Interviewer: The target is a flagellar operon protein from Bacillota, possibly just one domain of it: MEIKNCRKCGKMFNYMDGPQICQGCKAAIEKKFQEVKDFVRDNRTASVAEICEQCDVESKQVQQWIREERLIFADDSPVKISCEKCGAQIKTGRYCDKCKKDTMNNLTAAGRRPEAPVKHEPRGSASHKMHTFNG

The starting minibinder is: SEKIFEKLAKEVIDYMEKVYKKHVGDASEFREMLEKGFKEHMKKEGGYARAYNFFENVAEELMKHVKKEDKEEVEKKMKEHLNKMKDFVLKNQ

Here is the predicted structure of the unmutated complex.
């Protein structure tokens, strides 16, 4: 348990884990998220600019909720964000389909890397004791 | 026993799948690769150590895609799962 300053309001609070944001600011952010969600439900084709203006939120915060797939828009919504890898326009998440494929290829390649010398296992005494003596 | 190790491997696969779903996207192909890689390595001599190294290498690459704010938590949980496999390998050498 540590005392730290909240990155949103600057007040000291008992920090446990997670974002360095006090419980009051966390609650305010969640309340604002619900307001935005209700606004989008009622205004299905609203742009990010309209959301920011009407709900008094920063564009960065709205984009974060879209990347987290918490804020979802109708098919005819004009809202788009950019793939974090290549900049292609996407509706939600972090990566476009191409960059997701590239990520999968890189993960597959990582699994195929030549290993460092394998930590030896002691030679199995059971197999060594399989010799039979006929006296 | 081999059944215990398979259970530990399943736990690693389940967690890596969760991480992939949250930070990358649909994980069906990724899970299939993990399962296939595990089976392939278990067939070879030193299979326990090979399978552990396989997961460790994939985990290292997967961590590159974890969001900055989640890296510490994911790294901790990933290490917990991998350390169970490592301990098994060391005890059953």
């Amino acid at each position: 348990m540590e005392i730290k300053n909240c990155r949103k309001c600057g007040k000291m609070f008992n920090y446990m884990d997670g974002p360095q944001i006090c419980q009051g600011c966390k609650a305010a952010i969640e309340k604002k998220f619900q307001e935005v969600k209700d606004f989008v439900r009622d205004n299905r084709t609203a742009s990010v600019a309209e959301i920011c203006e009407q709900c008094d939120v920063e564009s960065k915060q709205v984009q974060q909720w879209i990347r987290e797939e918490r804020l979802i828009f109708a098919d005819d919504s004009p809202v788009k964000i950019s793939c974090e890898k290549c900049g292609a326009q996407i509706k939600t998440g972090r990566y476009c389909d191409k960059c997701k494929k590239d990520t999968m290829n890189n993960l597959t390649a990582a699994g195929r890397r030549p290993e460092a010398p394998v930590k030896h296992e002691p030679r199995g005494s059971a197999s060594h004791k399989m010799h039979t003596f006929n006296g | 026993s081999e059944k215990i190790f398979e259970k530990l491997a399943k736990e690693v696969i389940d967690y890596m799948e969760k991480v992939y779903k949250k930070h990358v996207g649909d994980a069906s192909e990724f899970r299939e690769m993990l399962e296939k890689g595990f089976k392939e390595h278990m067939k070879k001599e030193g299979g326990y150590a090979r399978a552990y190294n396989f997961f460790e290498n994939v985990a290292e690459e997967l961590m590159k895609h974890v969001k900055k704010e989640d890296k510490e938590e994911v790294e901790k949980k990933m290490k917990e799962h991998l350390n169970k496999m490592k301990d098994f390998v060391l005890k059953n050498q």

Designer: Every structure and outcome discussed here is computed rather than measured.

Interviewer: What does M33N do? In the binder's second helix, Met33 rests against the target's Met104, Leu107 and Thr108.

Designer: Computed binding drops sharply, and the variant cannot be placed reliably on the target. A short, polar asparagine is probably a poor cover for this largely hydrophobic patch.

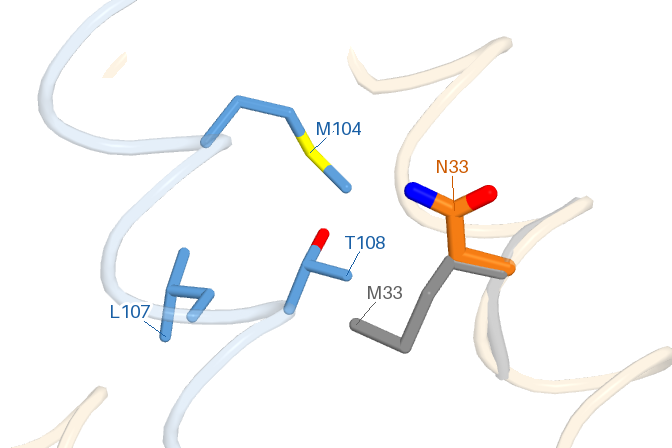
M33N laid onto the earlier pose near target Met104, Leu107 and Thr108, with the old side chain gray, the new one orange and the target's residues blue. In every panel, a dashed line is a polar contact in that particular model; the discussion ignores those that don't recur across predictions.

Interviewer: And N57M? Asn57, in the third helix, only grazes the target's Ala110 and Arg113.

Designer: It is predicted to impair binding severely, leaving no dependable arrangement to inspect. Those light contacts don't explain so large a loss, though methionine may be too long for the space.

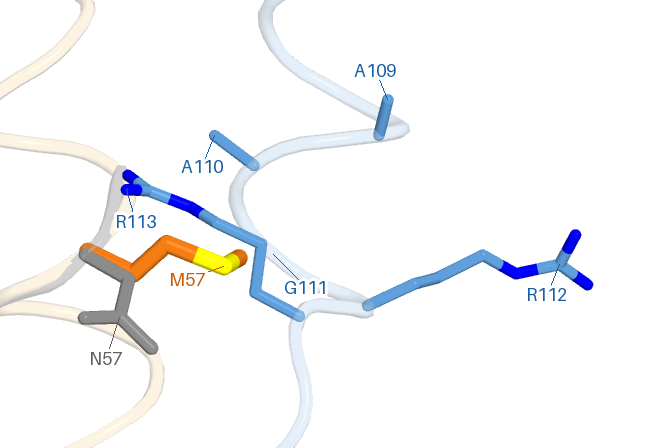
N57M laid onto the earlier pose, beside target residues Ala109 through Arg113.

Interviewer: How about F54M/V89I? Phe54, in the third helix, lies over target Gly111, while Val89, in the fourth, has no lasting target contact.

Designer: Predicted affinity is about the same, so the starting design remains the reference, our best so far. The binder shifts, but Met54 still covers Gly111 and Ile89 finds no steady partner. Glycine leaves the target's backbone exposed, and either hydrophobic side chain can apparently lie across it.

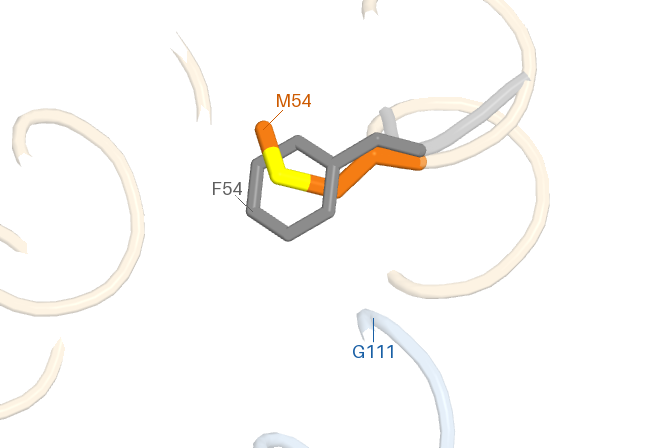
F54M by target Gly111, with the old binder laid onto the new pose.

Interviewer: A49V/E61R alters two third-helix residues. Ala49 has no regular partner, and Glu61 leans on the target's Asn106, Leu107 and Ala110.

Designer: This variant badly underperforms in silico, and its placement is uncertain. Reversing a charge near target Arg113 could be responsible, but valine also suits helices less well than alanine, and the two effects can't be separated here.

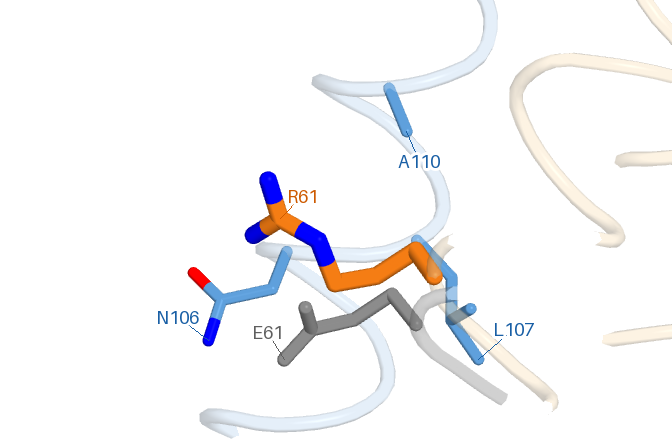
E61R with target Asn106, Leu107 and Ala110.

Interviewer: What happens with N53Y, where the third helix's Asn53 meets target Glu115?

Designer: Predicted affinity is much lower, and no trustworthy complex emerges. My inference is that the bulky ring fits poorly against this target loop, where a compact amide can sit close.

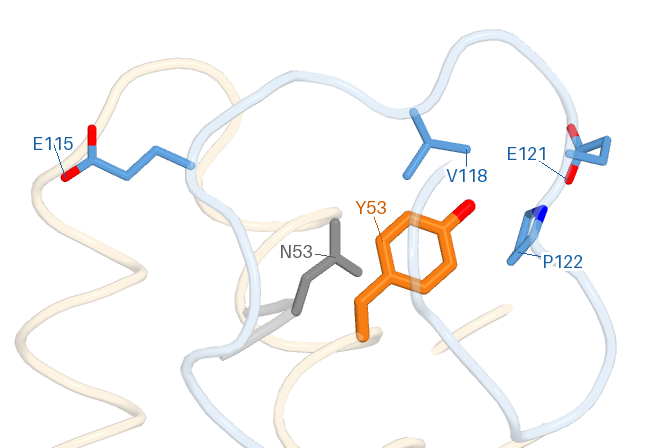
N53Y near target Glu115, Val118, Glu121 and Pro122.

Interviewer: Take K67Y/E73N. Lys67, in a binder loop, touches target Arg94, and Glu73, in the fourth helix, has no steady partner.

Designer: The pair is predicted to improve binding and becomes the reference. The binder repositions, with Tyr67 against Arg94 and Asn73 hydrogen-bonding to target Tyr15. Binder His65 also settles against target Tyr95, and binder Lys77 forms a salt bridge with target Asp17. Removing a positive charge beside arginine may help, as may the new hydrogen bond, but neither swap can take the credit alone.

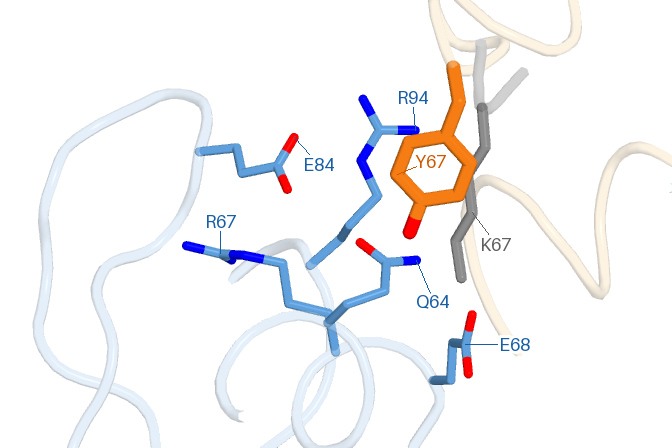
K67Y among target Gln64, Arg67, Glu68, Glu84 and Arg94.

Interviewer: From there, what about A49G/E69R? Ala49 lacks a stable contact, and Glu69, in the fourth helix, brushes target Arg7.

Designer: Computed binding hardly moves, so neither swap is kept. Gly49 skims target Val118, and Arg69 skims target Gln64. Both positions seem too peripheral to matter much.

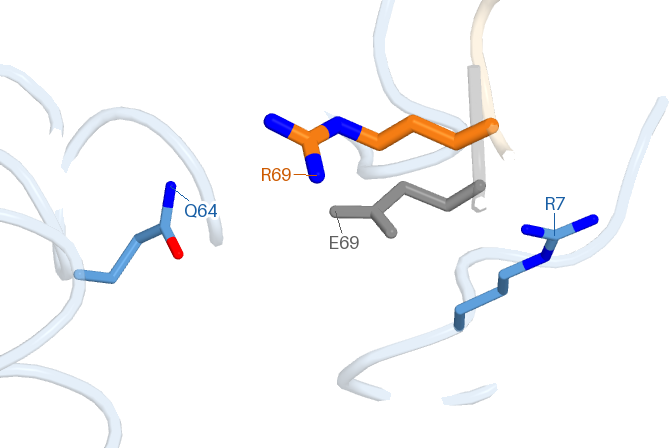
E69R with target Arg7 and Gln64.

Interviewer: And E61R by itself, replacing the glutamate that lies against target Asn106, Leu107 and Ala110?

Designer: It underperforms the reference in silico. The binder shifts, and Arg61 keeps Leu107 and Ala110 but loses Asn106. A positive charge is probably unwelcome so near target Arg113, which may also account for part of the A49V/E61R result.

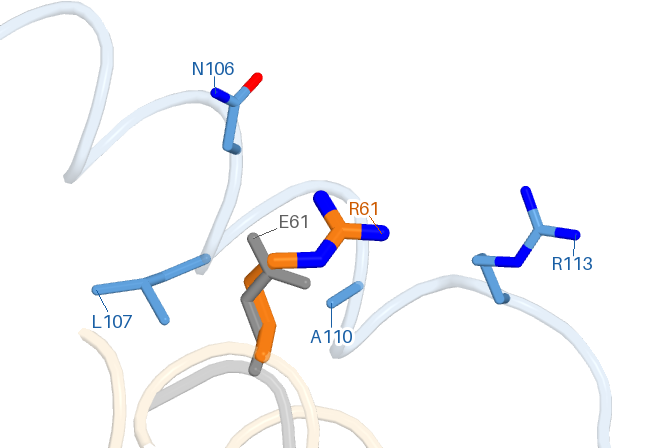
E61R beside target Asn106, Leu107, Ala110 and Arg113.

Interviewer: V24I is in the first helix, where Val24 nestles against target Tyr95 and Thr103. How does it fare?

Designer: Predicted affinity is essentially level, and valine stays. Ile24 holds on to Tyr95 but not Thr103. The site seems to tolerate an extra carbon without rewarding it.

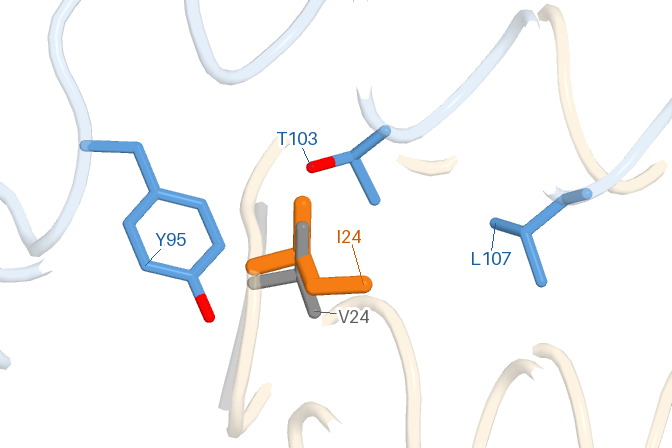
V24I near target Tyr95, Thr103 and Leu107.

Interviewer: What does M33F/R50H give? Met33 covers target Met104, Leu107 and Thr108, and Arg50, in the third helix, touches target Pro117.

Designer: Computed binding goes up, and both swaps enter the reference. Phe33 covers the same patch, while His50 lies against target Glu115 and hydrogen-bonds to it. Binder Glu61 gains a salt bridge with target Arg113, though binder Lys64 now sits near that positive charge too, and binder Met78 reaches target Phe133. A broad hydrophobic ring at 33 would fit the lesson from asparagine, but the histidine could matter just as much.

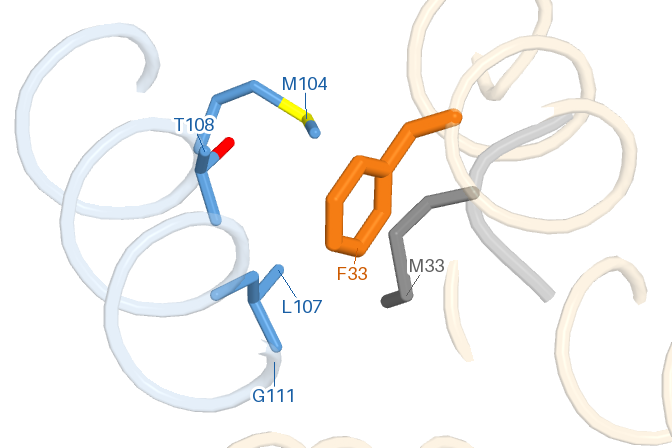
M33F with target Met104, Leu107, Thr108 and Gly111.

Interviewer: Consider F30L/E61L. Phe30, in the second helix, contacts target Met104 and Leu107. Glu61 has that salt bridge, along with target Asn106, Leu107 and Ala110.

Designer: Together they are predicted to impair binding greatly. Leu30 reaches only Met104, Leu61 loses Asn106 and the salt bridge, and binder Phe33 slips off Met104. Binder Asn57 and Val58 pick up target Ala110, evidently without compensating. Given the E61R result, I suspect the missing glutamate, although thinner coverage of the hydrophobic patch may contribute.

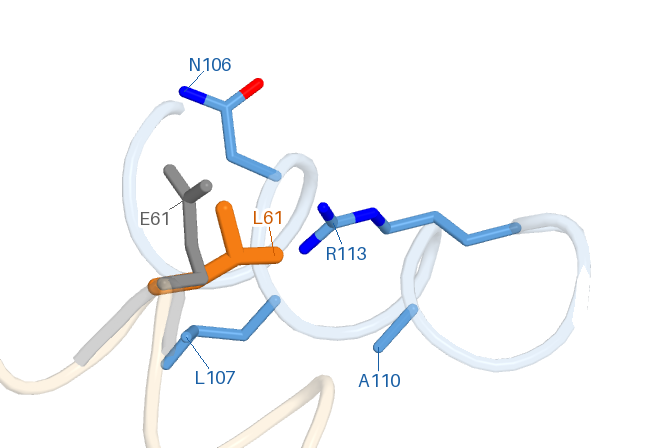
E61L beside target Asn106, Leu107, Ala110 and Arg113.

Interviewer: What about A49E? In this reference, Ala49 makes glancing contact with target Val118.

Designer: It performs much like the reference in silico and isn't retained. Glu49 rests on Val118 and hydrogen-bonds to its backbone, while binder Lys86 loses its bond to the backbone of target Lys119. The gain and loss may simply cancel.

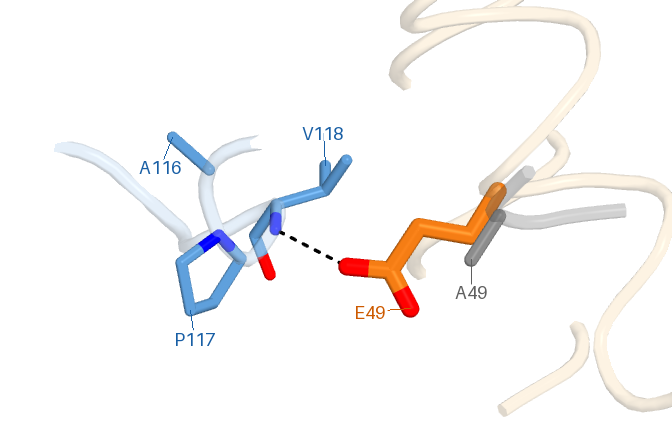
A49E along target Ala116, Pro117 and Val118.

Interviewer: And E75Y? Glu75, in the fourth helix, hydrogen-bonds to target Thr132 and touches Phe133.

Designer: There is no real change in predicted affinity, so glutamate remains. Tyr75 lies against target Met130 and Phe133 and bonds to the backbone of Thr132, and binder Lys79 bonds to the backbone of Phe133. These contacts involve the target's tail, which may be too mobile to offer much.

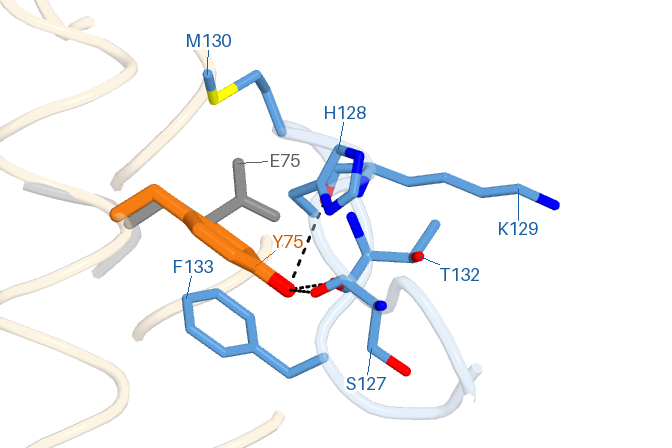
E75Y near target His128, Met130, Thr132 and Phe133.

Interviewer: Y52F/K64R changes the third helix. Tyr52 rests on target Val118, while Lys64 touches target Gly135 and sits near the like-charged Arg113.

Designer: Computed binding holds steady, and the reference stands. Phe52 keeps Val118, suggesting that the ring matters more than its hydroxyl. Arg64 has no consistent partner, and binder Met78 leaves target Phe133 at no apparent cost.

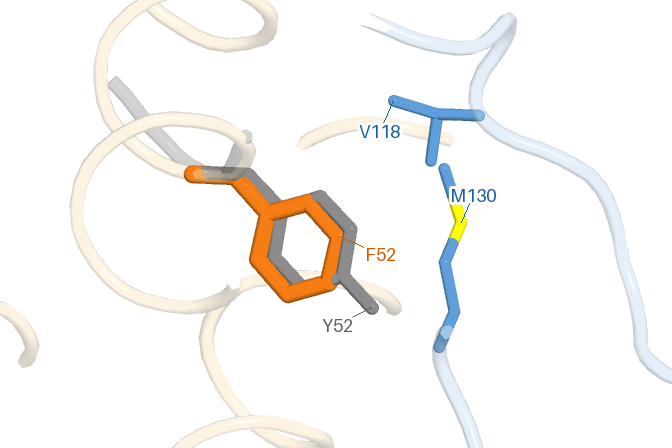
Y52F with target Val118 and Met130.

Interviewer: How does V89I do alone, now that Val89 touches target Val118?

Designer: It is predicted to leave binding about where it is, and valine is retained. Ile89 makes the same contact, so either branched hydrophobic side chain seems adequate.

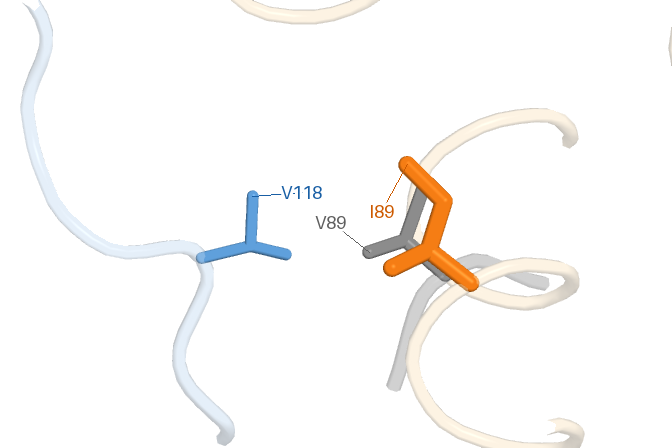
V89I beside target Val118.

Interviewer: And V24F, at the valine that sits against target Tyr95 and Thr103?

Designer: Predicted affinity is lower. Phe24 keeps both contacts and adds a backbone hydrogen bond with target Lys100, and binder Leu62 meets target Leu107. However, binder His23 loses its backbone hydrogen bond to target Arg94. The larger ring probably nudges that neighbor out of position.

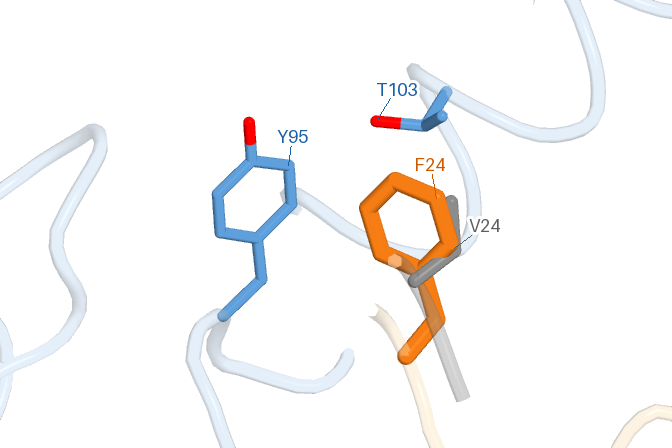
V24F with target Tyr95 and Thr103.

Interviewer: What comes of F30A/K64M? Phe30 lies on target Met104 and Leu107, and Lys64 is by target Arg113 and Gly135.

Designer: Computed binding is roughly unchanged, and the pair is not adopted. Ala30 only just reaches Met104, Met64 has no steady contact, and binder Met78 loses target Phe133. Either the ring at 30 is dispensable, or removing the repulsion at 64 offsets its loss. This points further toward Glu61 as the trouble in F30L/E61L, without proving it.

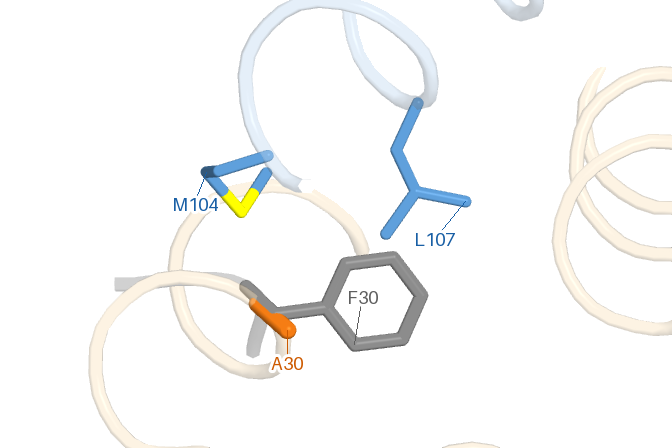
F30A near target Met104 and Leu107.

Interviewer: What if Val24, against target Tyr95 and Thr103, takes the swap V24Y?

Designer: Computed binding goes down. Tyr24 touches target Tyr95, Lys100 and Thr103, hydrogen-bonding to the threonine, while binder Leu62 and Tyr67 gain contacts with target Leu107 and Tyr95, respectively. But binder His23 and His65 both lose backbone hydrogen bonds to target Arg94, and His65 loses its bond to Tyr95. With isoleucine tolerated and both aromatics penalized, excess bulk is the likely cause.

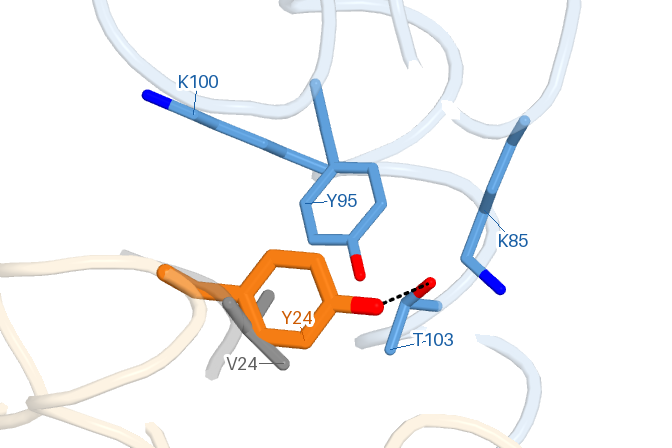
V24Y among target Lys85, Tyr95, Lys100 and Thr103.

Interviewer: How about H23E? His23, in the first helix, makes a backbone hydrogen bond to target Arg94.

Designer: This variant outperforms the reference in silico and replaces it. Glu23 preserves that bond and adds a salt bridge to Arg94. Binder Tyr67 now touches and hydrogen-bonds to target Glu84, and binder Leu62 meets target Leu107, while binder Met63, Glu75 and Met78 let go of target Phe133. Pairing an opposite charge with an arginine already held in place plausibly explains the gain.

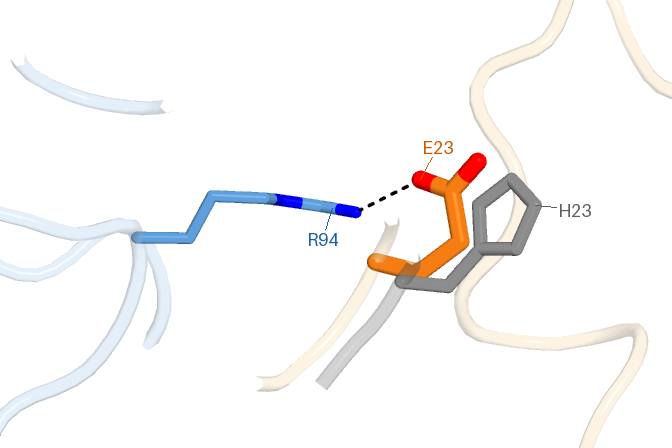
H23E with target Arg94.

Interviewer: Which design comes out best overall?

Designer: The one carrying H23E/M33F/R50H/K67Y/E73N. Its predicted affinity is far higher than the starting design's, and its interface is modelled with confidence. Its sequence is: SEKIFEKLAKEVIDYMEKVYKKEVGDASEFREFLEKGFKEHMKKEGGYAHAYNFFENVAEELMKHVYKEDKENVEKKMKEHLNKMKDFVLKNQ

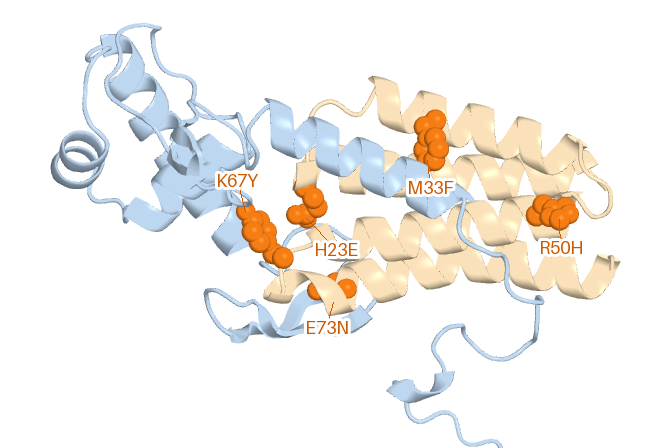
The whole final complex, with the target pale blue, the binder pale orange and the side chains that differ from the start as orange spheres.

Interviewer: So what does this target want from a binder?

Designer: The predictions favor hydrophobic cover for the target helix bearing Met104, Leu107 and Gly111. Binder Tyr20, Phe30, Phe33, Phe54 and Leu62 supply it, with a large nonpolar side chain preferred at 33 and apparently more latitude at 30 and 54.

Around that patch, they favor binder glutamates facing the target's arginines: Glu23 at Arg94, and Glu60 and Glu61 at Arg113. Position 24 suits valine or isoleucine, which seem to leave room for the hydrogen bonds that binder residues 23 and 65 make around target Arg94 and Tyr95. Binder His50, Tyr67 and Asn73 add polar contacts, though each arrives with another swap and its own share is unknown.

They disfavor asparagine at binder position 33, aromatic rings at 24, reversing or probably neutralizing the charge at 61, and replacing the compact asparagines at 53 and 57 with tyrosine and methionine, respectively. Extra contacts with the target's Val118 or its tail bring no clear predicted benefit.